User: The target is leucyl/phenylalanyl-tRNA--protein transferase from the OM43 clade.

Target sequence: MENKILLIKEPSDFNNINFANISEDGLVGISAELNIELILSSYKLGIFPWFNENEPILWWSPNPRQVLFIDKYKPSKSLLKEIKKNKFIFEINKNFSAVIHACKKVQRKQSGTWIDARIIDNYTRLHQIGHAHSFEIYNMEYSLVGGIYGILSKNVFFGESMFHLENNASKVCFYFLCKWLKEQEVKIIDAQVESEHISQWGGELISRDKFMDIILS

Starting nanobody, numbered sequentially: QVQLQESGGGLVQAGGSLRLSCAASGSSILLIIAGWYRQAPGKQRELVAAISYFGDADYANSVKGRFTISRDNAANTVYLQMNSLKPEDTAVYYCNVGGYRSVRRLTDYWGQGTQVTVSS

The two are predicted to dock like this:
Amino acid sequence: MENKILLIKEPSDFNNINFANISEDGLVGISAELNIELILSSYKLGIFPWFNENEPILWWSPNPRQVLFIDKYKPSKSLLKEIKKNKFIFEINKNFSAVIHACKKVQRKQSGTWIDARIIDNYTRLHQIGHAHSFEIYNMEYSLVGGIYGILSKNVFFGESMFHLENNASKVCFYFLCKWLKEQEVKIIDAQVESEHISQWGGELISRDKFMDIILS
Amino acid sequence: QVQLQESGGGLVQAGGSLRLSCAASGSSILLIIAGWYRQAPGKQRELVAAISYFGDADYANSVKGRFTISRDNAANTVYLQMNSLKPEDTAVYYCNVGGYRSVRRLTDYWGQGTQVTVSS
């Protein structure tokens, strides 16, 4: 049971991953530098970068994986009542930079350092070429009070991070995200690892094998 | 789990040299970032040197030019070459390695420490 961590220098290096031999921690590779070509190639295989400041680039394929099936999403009655109040404005791709920086700020308050300059620079470039998307909630003063960003690839939305500054803003953002993704015929939201919010909203843990069957179908 | 075996400490005269070693064993783990800390009596533990998997090193100002950190990734071993030692380098030196138990669950592993004493 030897775990083999790959040195990833170029996109084709991801093809050398033996998914049967991925260690329990889910780490599959390491890179000295990050670029958009590596990121795009990784998502095609359900692999994503996650690393803190001062760390090299780390590539992950965890087991199990938390996903939300779009067809199974059922918003609560209380959320639907909140939405009917029309206190929030939903926008798509209006201000990606504001969303990712707000996510960084929330992460920093929780002592997280993974949304660093390398992440912001590369995901902003991915947004500029149409792969990364932001979903935004504004209050009636038109201040950004919630948001989600991620990568859209084929039938999967890879949810990267979210934030809220007012009660229910992220939950309302997620509702409109799911509605829009259903219209785009997206099958799942990938949350990568278990989170409390996604669990509460109907996310499920599935095996890596099942996840790979979905994304490669 | 991960076990760290430190060696190379001892007593040395000022101006002398020591080489510390830290070998990691146990469960398979990638030494993503590894380093050496030291703690003198009555002082806080301070970073001496750190090294990334790719060999990028960072040093405390008090040791720059005198200490060299290096690593052997095949042996899961990190070294600290300490030259031109001064009495103020006297401390317990601790190896520290970071490893992940799962995505986003970073765990620090610490050695038991090795005493370095520099006599004038």

Advisor: All structures and binding effects here are computed predictions, not experimental measurements.

User: What does Y53F do in the nanobody's CDR2?

Advisor: Y53 rests against target I30. The substitution is predicted to impair binding, so the starting design remains the current lead. The mutant has no reliable placement on the target. Only a hydroxyl is removed, and the contacts do not explain why it matters.

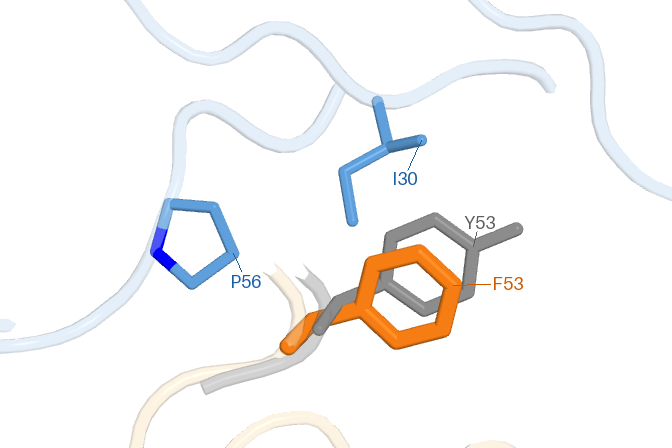
Y53F beside target I30 and P56, with the old side chain gray, the new one orange and target residues blue. Only one of the repeated predictions is pictured each time, with dashes for its possible hydrogen bonds; some don't hold up in repeat predictions, and the text doesn't count them.

User: What about F54W/Y100E/V103A?

Advisor: In CDR2, F54 contacts target L7, I30, S31, A32 and P56. In CDR3, Y100 lies against target W50, E55, L58 and W60 and hydrogen-bonds to N52 and E55, while V103 meets target F48, W60, P62 and V193. This mutant scores far below the current lead, with no dependable binding geometry. Placing glutamate near target E55 and shrinking the valine could both hurt, but neither is isolated.

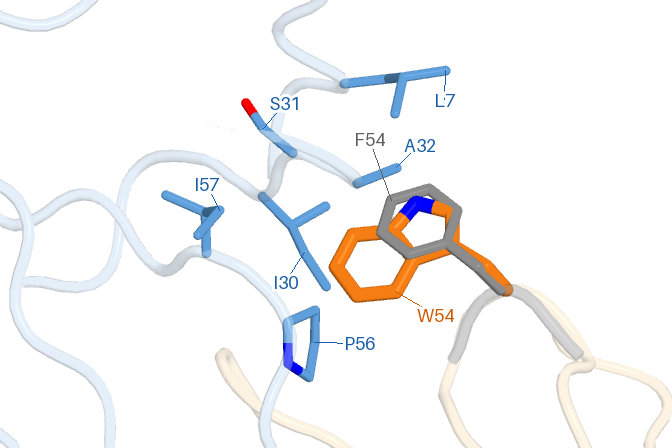
F54W laid onto the earlier design's pose, near target L7, I30 and P56.

User: And S28N in CDR1?

Advisor: S28 only grazes target N3. Asparagine is predicted to improve binding, making this the current lead. It brushes target S23 as well as N3, so its longer polar side chain may suit this edge of the site.

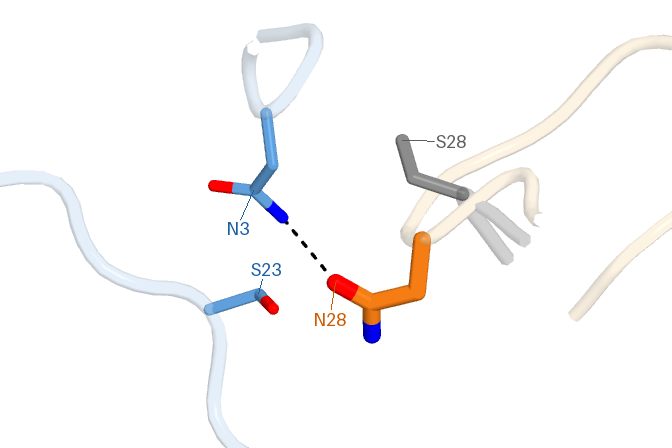
S28N with target N3 and S23.

User: How does Y53V/Y100K/V103M fare?

Advisor: Y53 touches target I30, while Y100 and V103 now both contact target W50 and W60. The mutant scores below the current lead and cannot be placed with confidence. Losing two aromatic rings is a plausible cause, though methionine may contribute.

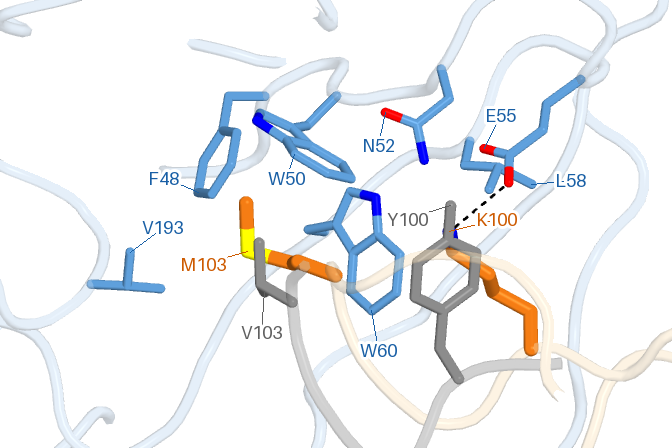
Y100K and V103M near target F48, W50, E55 and W60.

User: What happens with G98A/S102G/D108E in CDR3?

Advisor: G98 and D108 make no lasting target contact, and S102 skims target D25 and W60. The combination scores far above the current lead and replaces it. The new residues touch no more than the old, but binder R101 gains a salt bridge to target D25, and binder L30 reaches target I30. The substitutions may help indirectly by reshaping the loop, though none can be credited alone.

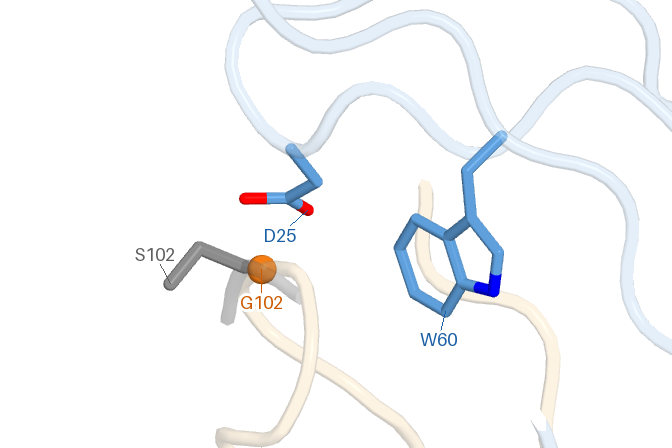
S102G with target D25 and W60.

User: What does V103P do?

Advisor: V103 sits against target F48, W50, W60, P62 and V193. Proline is predicted to impair binding, so valine stays. Proline keeps those contacts except W50. Elsewhere, binder L30 loses target I5 and binder I32 loses target P56 and L58, although other contacts form. Proline's constrained backbone may alter how the nanobody sits.

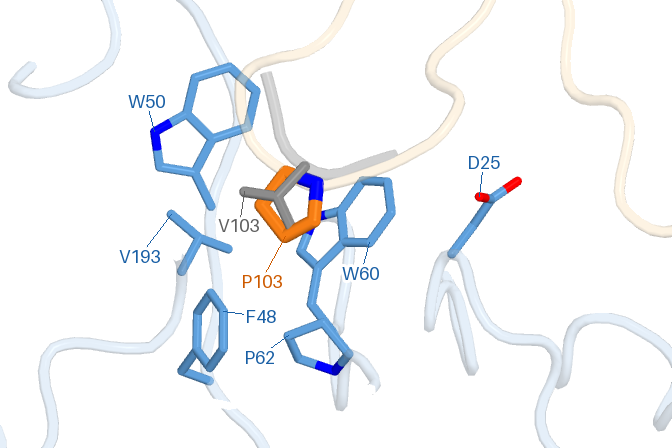
V103P among target F48, W50, W60, P62 and V193.

User: And D56E in CDR2?

Advisor: D56 has no consistent partner on the target. The mutant scores about level with the current lead and is not kept. Glutamate finds no partner either, as might be expected when the same charge is kept away from the interface.

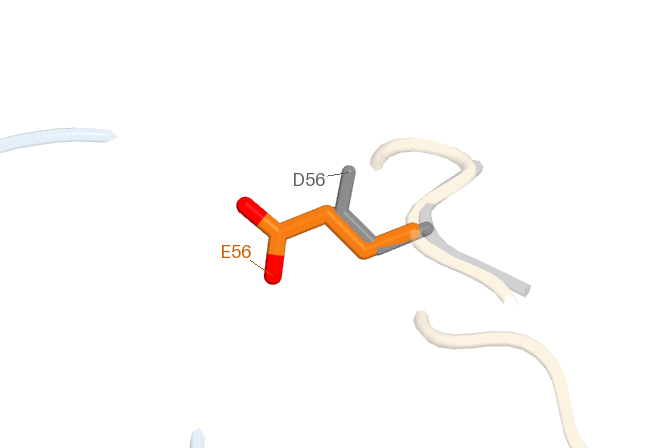
D56E, with no target residue close enough to draw.

User: How about S52G/V103I/T107V?

Advisor: Binder S52 and T107 lack stable target contacts, while V103 occupies the hydrophobic patch around target W60. Together the substitutions are predicted to improve binding, and all three enter the current lead. I103 contacts target F48, W50, W60 and V193, but not P62; G52 and V107 remain unengaged. Isoleucine may fill the patch better, but its effect cannot be separated from theirs.

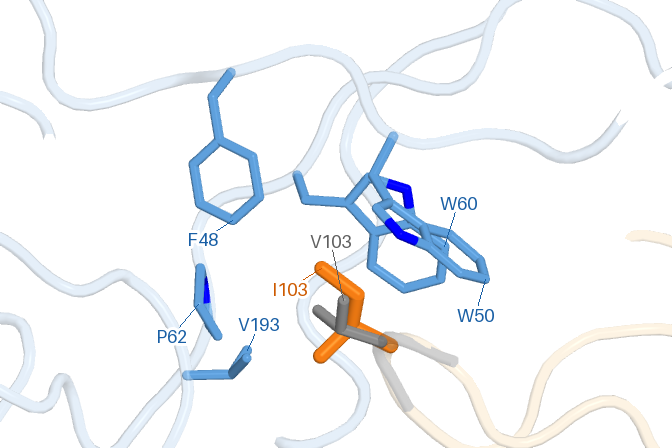
V103I with target F48, W50, W60, P62 and V193.

User: What comes of F54L/R101W/R104W?

Advisor: F54 covers the patch around target L7 and I30, R101 pairs with target D25, and R104 leans on target W50. The mutant scores far below the current lead, and its position on the target is uncertain. Tryptophan cannot make the salt bridge, and leucine lacks phenylalanine's broad face, so either loss could contribute.

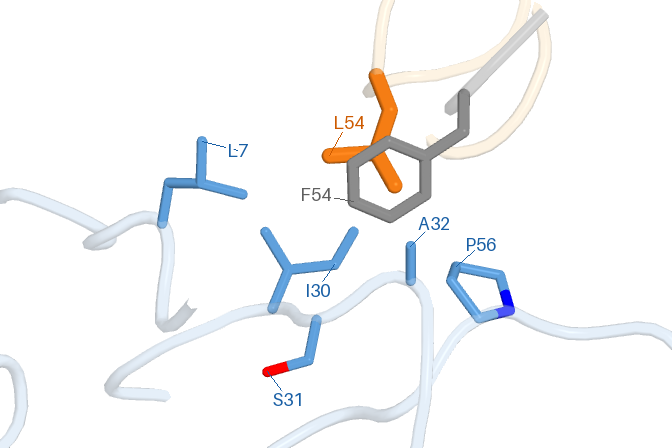
F54L near target L7, I30, S31, A32 and P56.

User: What about Y100F alone?

Advisor: Y100 combines ring packing with hydrogen bonds to target N52 and E55. Removing its hydroxyl is predicted to impair binding greatly. F100 retains only target L58 and W60, and the hydrogen bonds vanish. Binder R104 gains a salt bridge to target E55, but binder R101 loses its bridge to target D25. The hydroxyl probably anchors the ring and the surrounding loop.

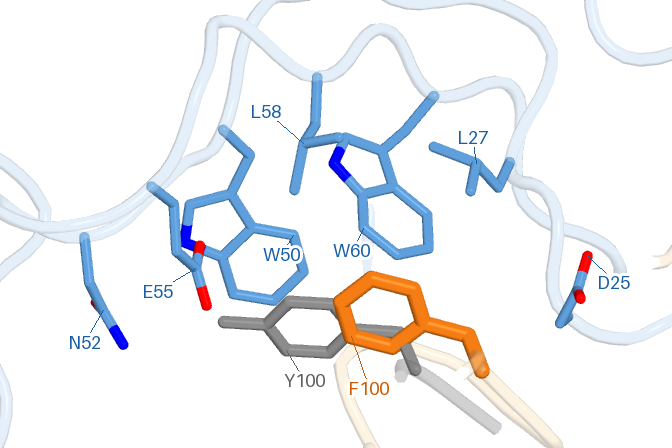
Y100F with target W50, N52, E55, L58 and W60.

User: And I103H?

Advisor: I103 nestles among target F48, W50, W60 and V193. Histidine scores far below the current lead. It gives up that packing and merely brushes target D25 and N63, while binder R104 picks up target W60. A polar ring seems poorly suited to this hydrophobic patch.

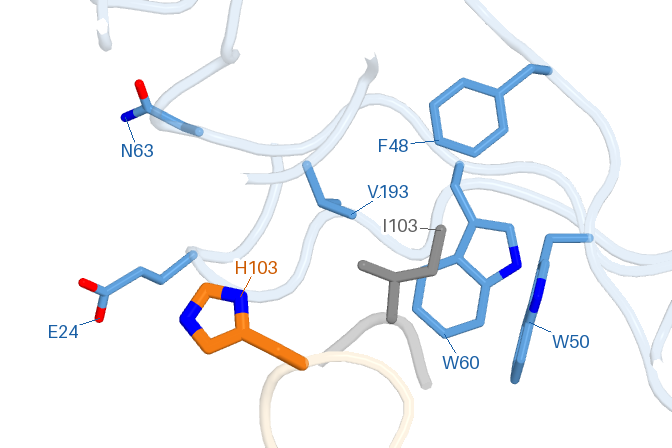
I103H near target F48, W50, W60, N63 and V193.

User: How does L30I/F54P/G102P compare?

Advisor: Binder L30 contacts target I5, L27 and I30, F54 covers the neighbouring patch, and G102 lightly touches target D25 and W60. The set is predicted to impair binding severely, and no trustworthy complex emerges. Losing the aromatic ring or constraining two loops with proline could be responsible.

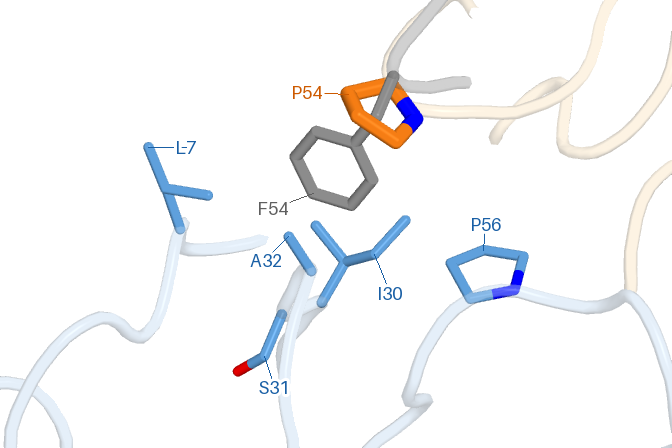
F54P laid onto the earlier design's pose, near target L7, I30 and P56.

User: What about Y53M/Y100R/R104V?

Advisor: Y53 meets target I30, Y100 hydrogen-bonds to target N52 and E55, and R104 contacts target W50. This mutant scores far below the current lead, with no convincing placement. Arginine could in principle pair with target E55, but it probably cannot reproduce tyrosine's fit. The accompanying substitutions leave the cause open.

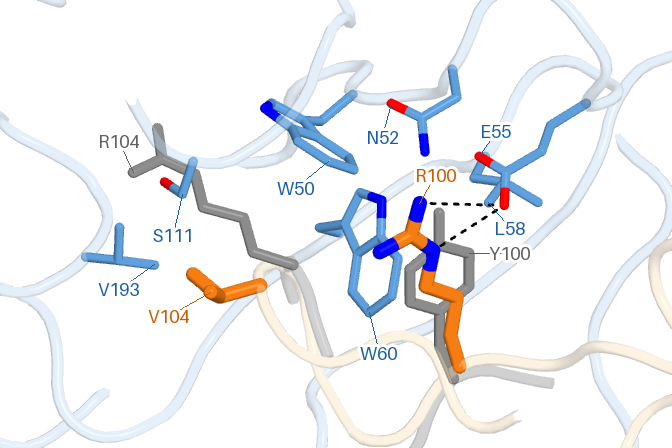
Y100R and R104V near target W50, N52, E55 and W60.

User: What does Y100S do?

Advisor: The Y100 ring lies against target W50, L58 and W60. Serine is predicted to impair binding sharply. The nanobody shifts, S100 hydrogen-bonds to target D25 in place of its former contacts, and the binder's R101 salt bridge disappears. Taken with Y100F, this suggests the site needs both the ring and a hydroxyl at its tip.

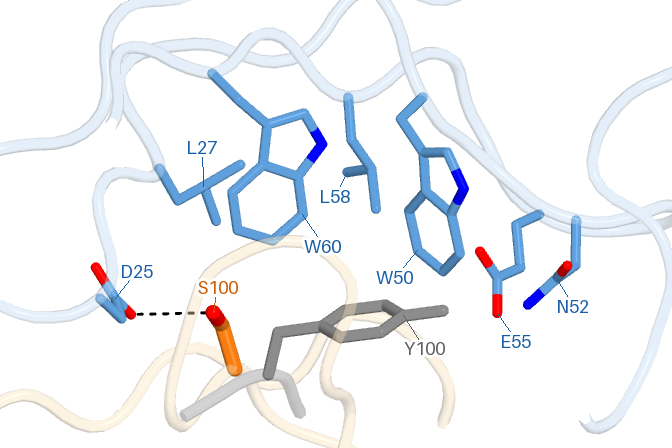
Y100S with target D25, W50, N52, E55 and W60.

User: And L30Y/I103Y/R104I?

Advisor: Binder L30 sits against target I5, L27 and I30, while I103 and R104 share target W50. The mutant scores far below the current lead, and its binding geometry is unresolved. The tyrosines may be too bulky for these sites, though replacing arginine could also matter.

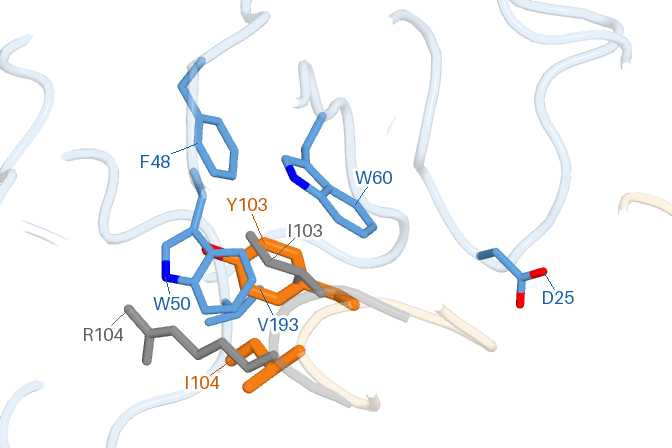
I103Y and R104I near target F48, W50, W60 and V193.

User: How does L30N fare?

Advisor: Binder L30 touches the aliphatic cluster of target I5, L27 and I30. Asparagine is predicted to impair binding. It keeps I5 and L27 but loses target I30; binder I32 also leaves target E55, and the R101 salt bridge breaks. A polar amide probably matches this cluster less well than leucine.

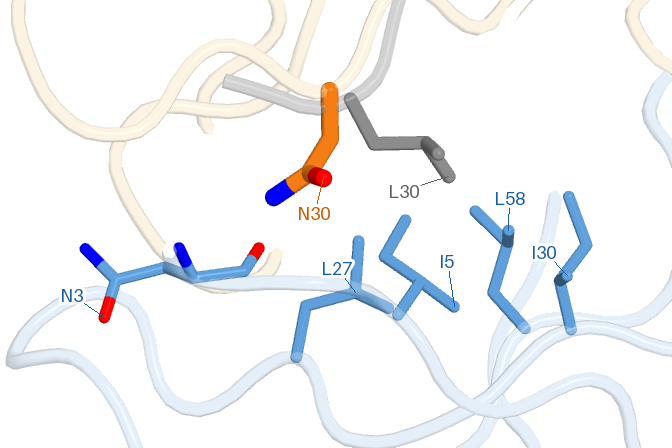
L30N with target I5, L27 and I30.

User: What happens with L30M/Y53S/G102T?

Advisor: Binder L30 and Y53 share target I30, and G102 grazes target D25 and W60. The combination scores far below the current lead. M30 and T102 preserve their predecessors' contacts, but S53 only skims target I30 and P56. The binder's I32 contact with target E55 and its R101 salt bridge are lost. Removing the ring or restricting the glycine's backbone may explain this.

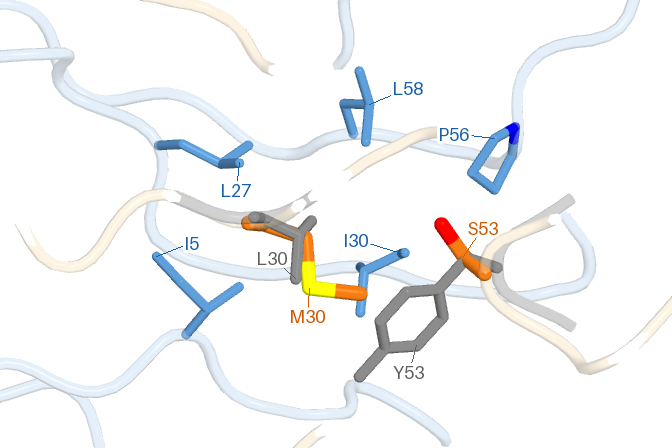
L30M and Y53S near target I5, L27, I30 and P56.

User: Which design is best overall, and what does this target want?

Advisor: The best carries S28N/S52G/G98A/S102G/V103I/T107V/D108E and scores far above the start, with a confidently predicted interface.

Its sequence: QVQLQESGGGLVQAGGSLRLSCAASGSNILLIIAGWYRQAPGKQRELVAAIGYFGDADYANSVKGRFTISRDNAANTVYLQMNSLKPEDTAVYYCNVAGYRGIRRLVEYWGQGTQVTVSS

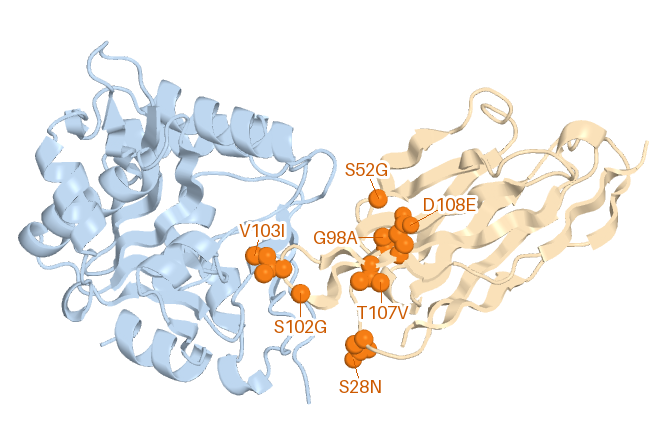
The final complex, target pale blue and binder pale orange, with side chains that differ from the start as orange spheres.

The predictions favor tyrosine at binder position 100, packing against target W50, L58 and W60 while hydrogen-bonding to N52 and E55. They favor a branched aliphatic residue such as isoleucine at 103 for the target's F48, W50, W60 and V193 patch, leucine at 30 for target I5, L27 and I30, and tyrosine at 53. Binder F54 on its largely nonpolar patch, R101 paired with target D25, and R104 against target W50 also carry the interface, although they are only ever substituted in combinations.

The predicted gains come from modest substitutions, mostly at positions with little direct contact, including a set that puts glycine at 102. The predictions argue against replacing Y100, removing the Y53 hydroxyl, putting polar residues at 30 or 103, and introducing proline at 103.